Scientist: The target is an ABM domain-containing protein, and the binder is an antibody Fv directed at a mostly helical site bordered by strand residues.

Target sequence: MTLKQPVTHLAFIRASSGRSAELGARLRDLLEPSLRTPGCLSFTVQRSQADADLWLLSGSWQDQQAMSGYFASPTLEVFGELVQAQVVSSLDLHTFD

Starting antibody: VH: QVQLQESGPGLVKPSETLSLTCTVSGFLDLLDSYHWVRQAPGKGLEWLGVILFRDITIYNTPFTSRLTISVDTSKNQFSLKLSSVTAADTAVYYCARIEPNLRQHWGQGTLVTVSS VL: EIVLTQSPDFQSVTPKEKVTITCRASQSVSNYLHWYQQKPDQSPKLLIKHASTLVSGIPSRFSGSGSGTDFTLTINSLEAEDAATYYCQQTYDGLLTFGQGTKLEIK

How do they meet?

Colleague: Numbering runs sequentially along each chain. Heavy-chain L52, F53 and I56 in CDR-H2 gather around target F71, while heavy-chain E99 and N101 in CDR-H3 hydrogen-bond to target Q84. Light-chain Y32 rests against target P74, and light-chain H50 hydrogen-bonds to target E77. Every structure, gain, loss and unchanged result here is computed, not measured.

Scientist: What happens in the first round, with heavy-chain N101H and light-chain Y32W/T91L?

Colleague: Together they are expected to hurt, so the starting design stays. Originally, heavy-chain N101 bonds to target Q84, while light-chain Y32 and, faintly, T91 meet target P74. The variant cannot be placed reliably, leaving its contacts unknown, and no single substitution can be blamed.

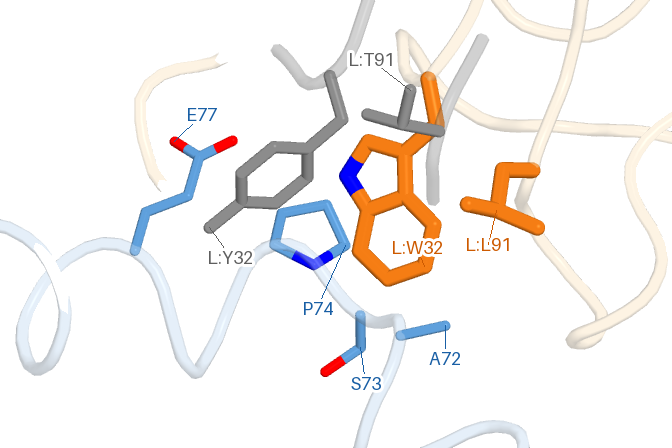
Light-chain Y32W/T91L is shown with target A72, S73, P74 and E77, with old side chains gray, new ones orange and target residues blue. Throughout, dashed lines are the polar contacts of just the one model drawn; the text counts only contacts that most of the models share.

Scientist: What about light-chain L96R, in CDR-L3?

Colleague: It is expected to enhance affinity greatly and is carried forward. Leucine has no stable contact with the target, whereas the longer arginine donates a hydrogen bond to the backbone of target A72. Heavy-chain L52 also gains contact with that alanine, so the two chains may secure this spot together.

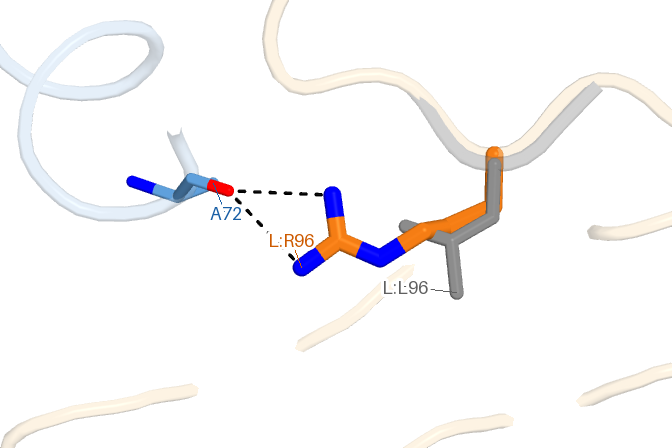
Light-chain L96R is shown beside target A72.

Scientist: And light-chain D93T, in the same loop?

Colleague: This is expected to hurt badly, so aspartate stays. The contacts do not explain it: aspartate has no consistent target partner, and threonine only grazes target A72.

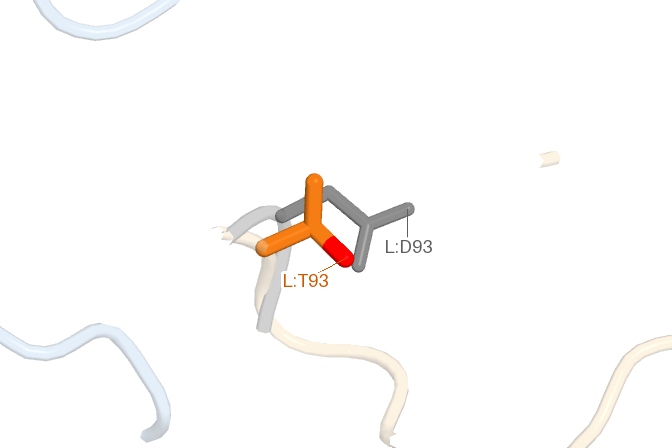
Light-chain D93T is shown with no target residue near enough to draw.

Scientist: How does heavy-chain I58T/P100S/N101G compare with the best design so far?

Colleague: The combination is expected to help, and all three are kept. T58 replaces isoleucine's packing against target S68 with a hydrogen bond to its backbone. S100 keeps proline's contact with target G80 and adds hydrogen bonds to target Q84 and the backbone of G80 and E81. G101 gives up asparagine's hold on target Q84, while heavy-chain L30 and L31 lose target L91 and F79, respectively. The new bonds may outweigh these losses, but no substitution can be credited alone.

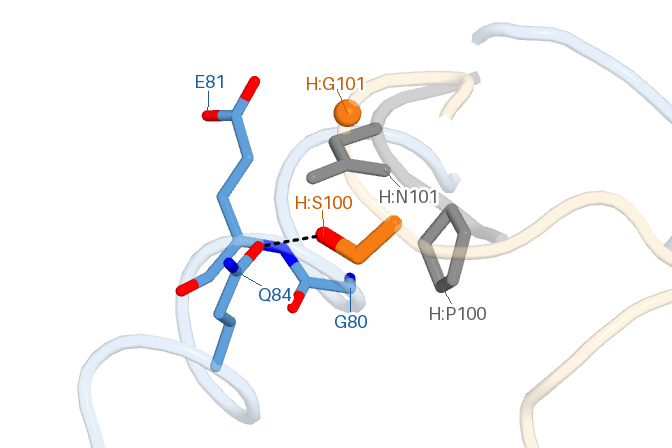
Heavy-chain P100S/N101G is shown with target G80, E81 and Q84.

Scientist: What does light-chain R96E do?

Colleague: It is expected to reduce affinity sharply, and arginine is retained. The bond to target A72 disappears with nothing stable in its place, plausibly because negatively charged glutamate cannot donate a hydrogen bond to a backbone carbonyl.

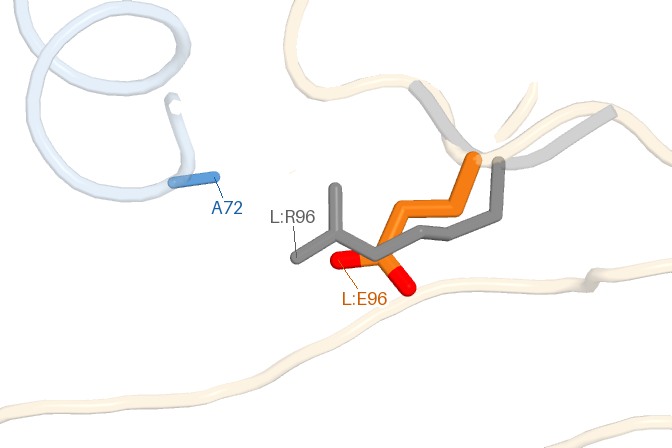
Light-chain R96E is shown with target A72.

Scientist: And light-chain Y92F?

Colleague: Predicted affinity is about unchanged, so tyrosine stays. Either ring only brushes target P74, suggesting that the hydroxyl contributes little.

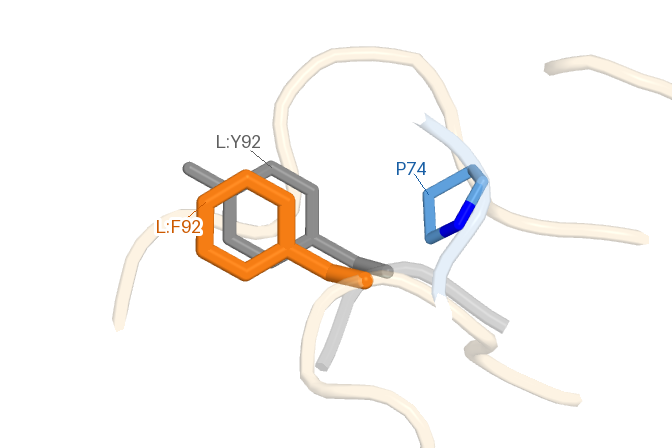
Light-chain Y92F is shown beside target P74.

Scientist: What comes of heavy-chain T58H?

Colleague: Histidine is expected to enhance affinity and joins the best design so far. Threonine bonds only to the backbone of target S68. Histidine lies against target Q65, S68, G69 and A72, hydrogen-bonding to S68 and the backbone of G69. Its flat, polar ring seems to suit a helix face whose small side chains leave the backbone accessible.

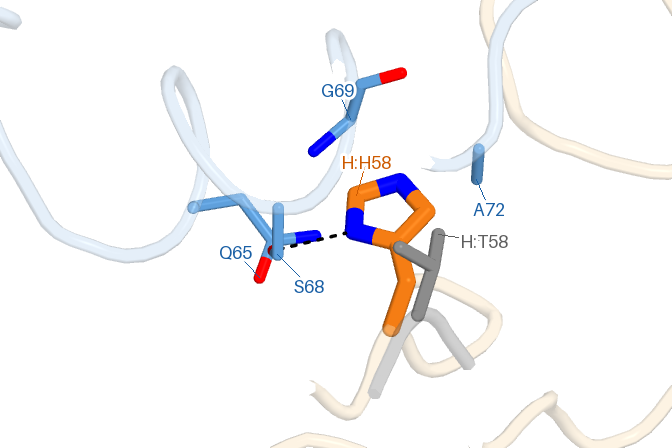
Heavy-chain T58H is shown with target Q65, S68, G69 and A72.

Scientist: How does light-chain T91N fare?

Colleague: It is expected to make little difference and is not adopted. Threonine skims target P74, and asparagine also reaches target S73 and E77, but all these contacts are marginal.

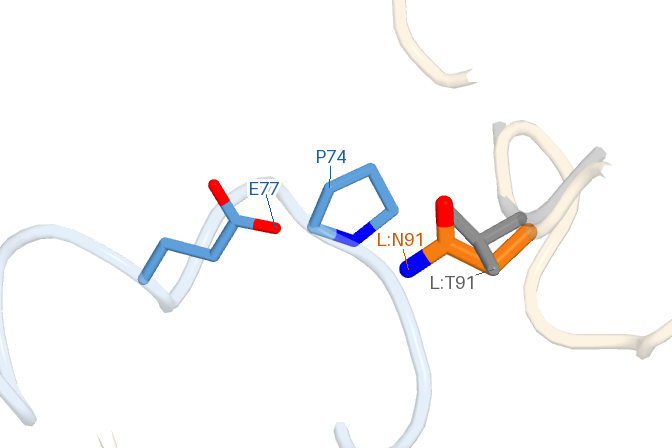
Light-chain T91N is shown with target P74 and E77.

Scientist: What about heavy-chain L52R/I56L/S100G?

Colleague: That set is expected to reduce affinity and is dropped. L52 sits against target F71 and A72, whereas arginine hardly reaches F71. L56 preserves isoleucine's contacts with target S68 and F71. S100, which by now is modelled as simply resting against target Q84, gives way to a glycine whose backbone bonds to it. Lost hydrophobic packing at heavy-chain position 52 is a plausible cause, though this round does not isolate it.

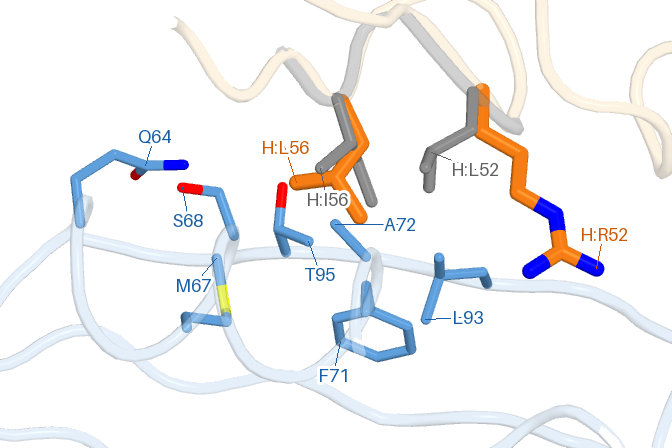
Heavy-chain L52R/I56L is shown among target residues including S68, F71, A72 and L93.

Scientist: And light-chain G94L?

Colleague: Leucine is expected to hurt severely, so glycine stays. Glycine lightly touches target G69, A72 and S73, and the variant has no dependable modelled placement. There may be no room for leucine, or the loop may need glycine's backbone flexibility.

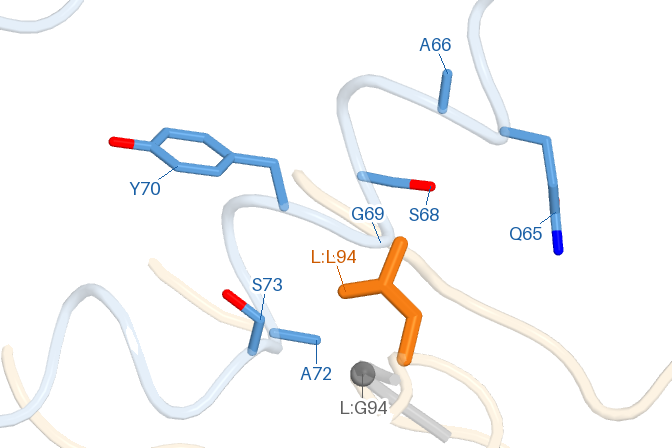
Light-chain G94L is laid onto the earlier design's pose, with target residues including G69, A72 and S73.

Scientist: What does light-chain Y92F do now that heavy-chain H58 is present?

Colleague: Again the expected effect is neutral, and tyrosine remains. Tyrosine grazes target S73 and P74, and phenylalanine only P74, consistent with a position on the fringe of the interface.

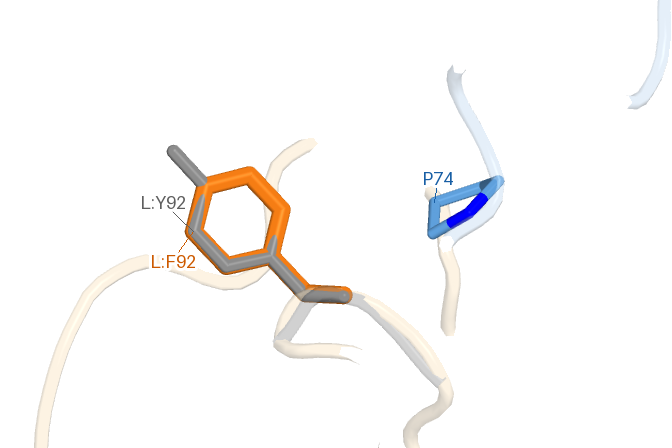
Light-chain Y92F is shown with target P74.

Scientist: How about light-chain R96Y?

Colleague: This substitution is expected to reduce affinity greatly and is discarded. Tyrosine only brushes target A72, without arginine's bond to the backbone. Heavy-chain T57 and H58 also lose hydrogen bonds to target S68 and G69, respectively, although heavy-chain L31 gains contact with target L91. Since leucine, glutamate and tyrosine all fall short, arginine's combination of reach and hydrogen-bond donors probably matters.

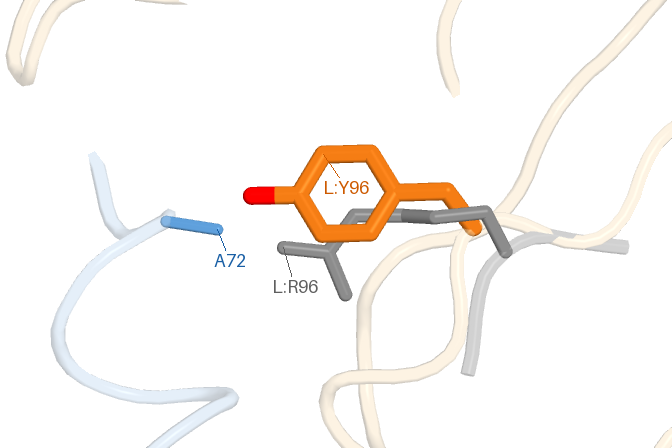
Light-chain R96Y is shown with target A72, with the old binder laid onto the new pose.

Scientist: What happens with heavy-chain F53P/Y59P and light-chain Y32W?

Colleague: They are expected to hurt a great deal, and none is kept. Heavy-chain F53 nestles against target F71, L91 and L93, and proline loses that grip. Heavy-chain P59 gains a backbone hydrogen bond to target Q65, which tyrosine only skims, and light-chain W32 keeps target P74 while adding E77. Losing the aromatic packing may outweigh those gains, or the prolines may distort the heavy chain locally.

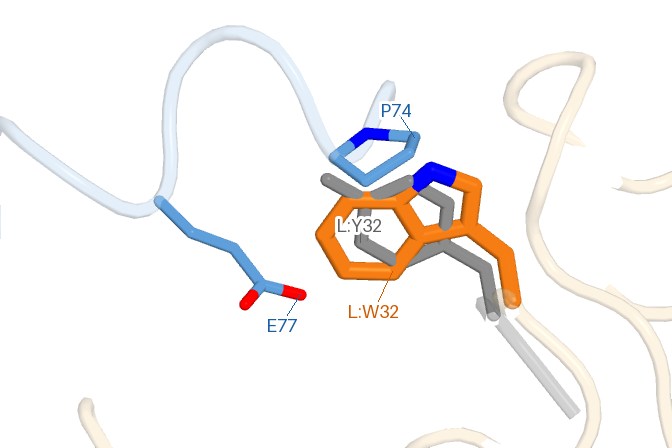
Light-chain Y32W is shown with target P74 and E77.

Scientist: And heavy-chain F53L/H58T with light-chain Y92N?

Colleague: This combination is expected to reduce affinity, so the best design so far stands. Heavy-chain L53 keeps target F71 but loses L91 and L93. Heavy-chain T58 shrinks histidine's broad contact to a bond with the backbone of target S68. Light-chain N92 still grazes target P74 but no longer S73. The earlier comparison of threonine and histidine suggests that H58T contributes, though its share is unknown.

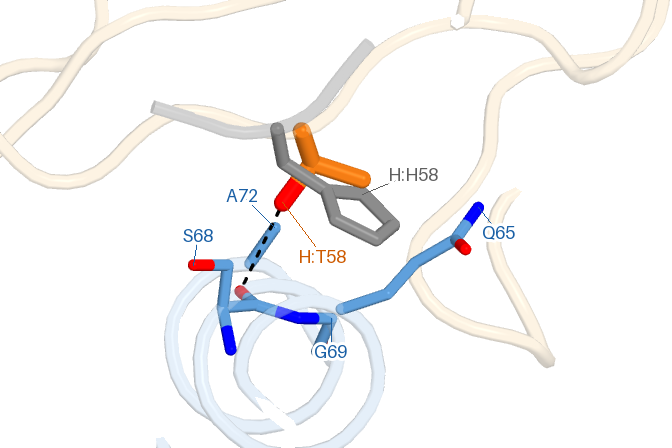
Heavy-chain H58T is shown with target Q65, S68, G69 and A72.

Scientist: What about light-chain G94W?

Colleague: Tryptophan is expected to hurt badly, and glycine is retained. Glycine just reaches target G69, A72 and S73, while the variant's position on the target is uncertain. As with leucine, crowding or loop strain could be responsible.

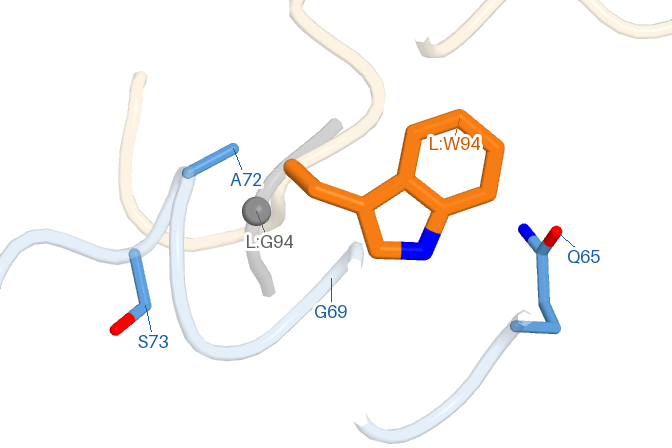
Light-chain G94W is shown with target Q65, G69, A72 and S73.

Scientist: Which design is best overall?

Colleague: The one carrying heavy-chain I58H/P100S/N101G and light-chain L96R. Together these are expected to enhance affinity greatly over the start, and the interface is modelled with confidence.

Its sequence is: VH: QVQLQESGPGLVKPSETLSLTCTVSGFLDLLDSYHWVRQAPGKGLEWLGVILFRDITHYNTPFTSRLTISVDTSKNQFSLKLSSVTAADTAVYYCARIESGLRQHWGQGTLVTVSS VL: EIVLTQSPDFQSVTPKEKVTITCRASQSVSNYLHWYQQKPDQSPKLLIKHASTLVSGIPSRFSGSGSGTDFTLTINSLEAEDAATYYCQQTYDGLRTFGQGTKLEIK

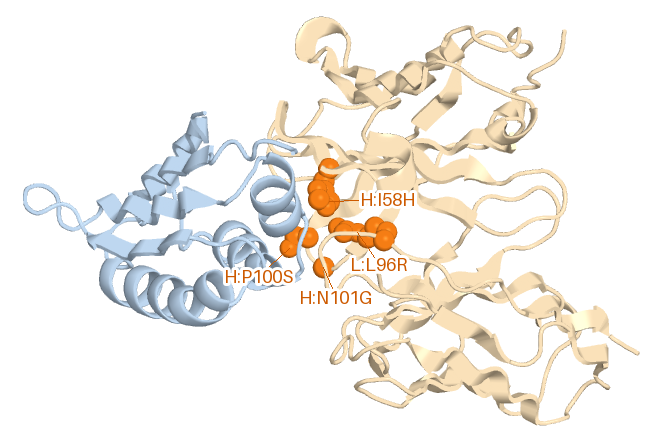
The whole final complex is shown with the target pale blue, the binder pale orange and side chains that differ from the start as orange spheres.

Scientist: So what does this target want from a binder?

Colleague: The predictions favor hydrogen-bond donors that reach the target's helical backbone: arginine at light-chain 96 for target A72, and histidine at heavy-chain 58 for target S68 and G69. Both are supported by single substitutions.

They also favor hydrophobic heavy-chain residues at 52, 53 and 56 around target F71, with an aromatic ring at 53 extending to target L91 and L93, and the small heavy-chain S100 and G101 near target Q84. Those preferences are less certain because they come from combined substitutions. Light-chain Y32 and H50 cover target P74 and E77, and heavy-chain L31 meets target V83.

Light-chain T91N and Y92F appear tolerated but offer no predicted gain. The predictions argue against bulk at light-chain 94, threonine in place of light-chain D93, and giving up light-chain R96, and more tentatively against putting charge or proline into the heavy-chain cluster around target F71.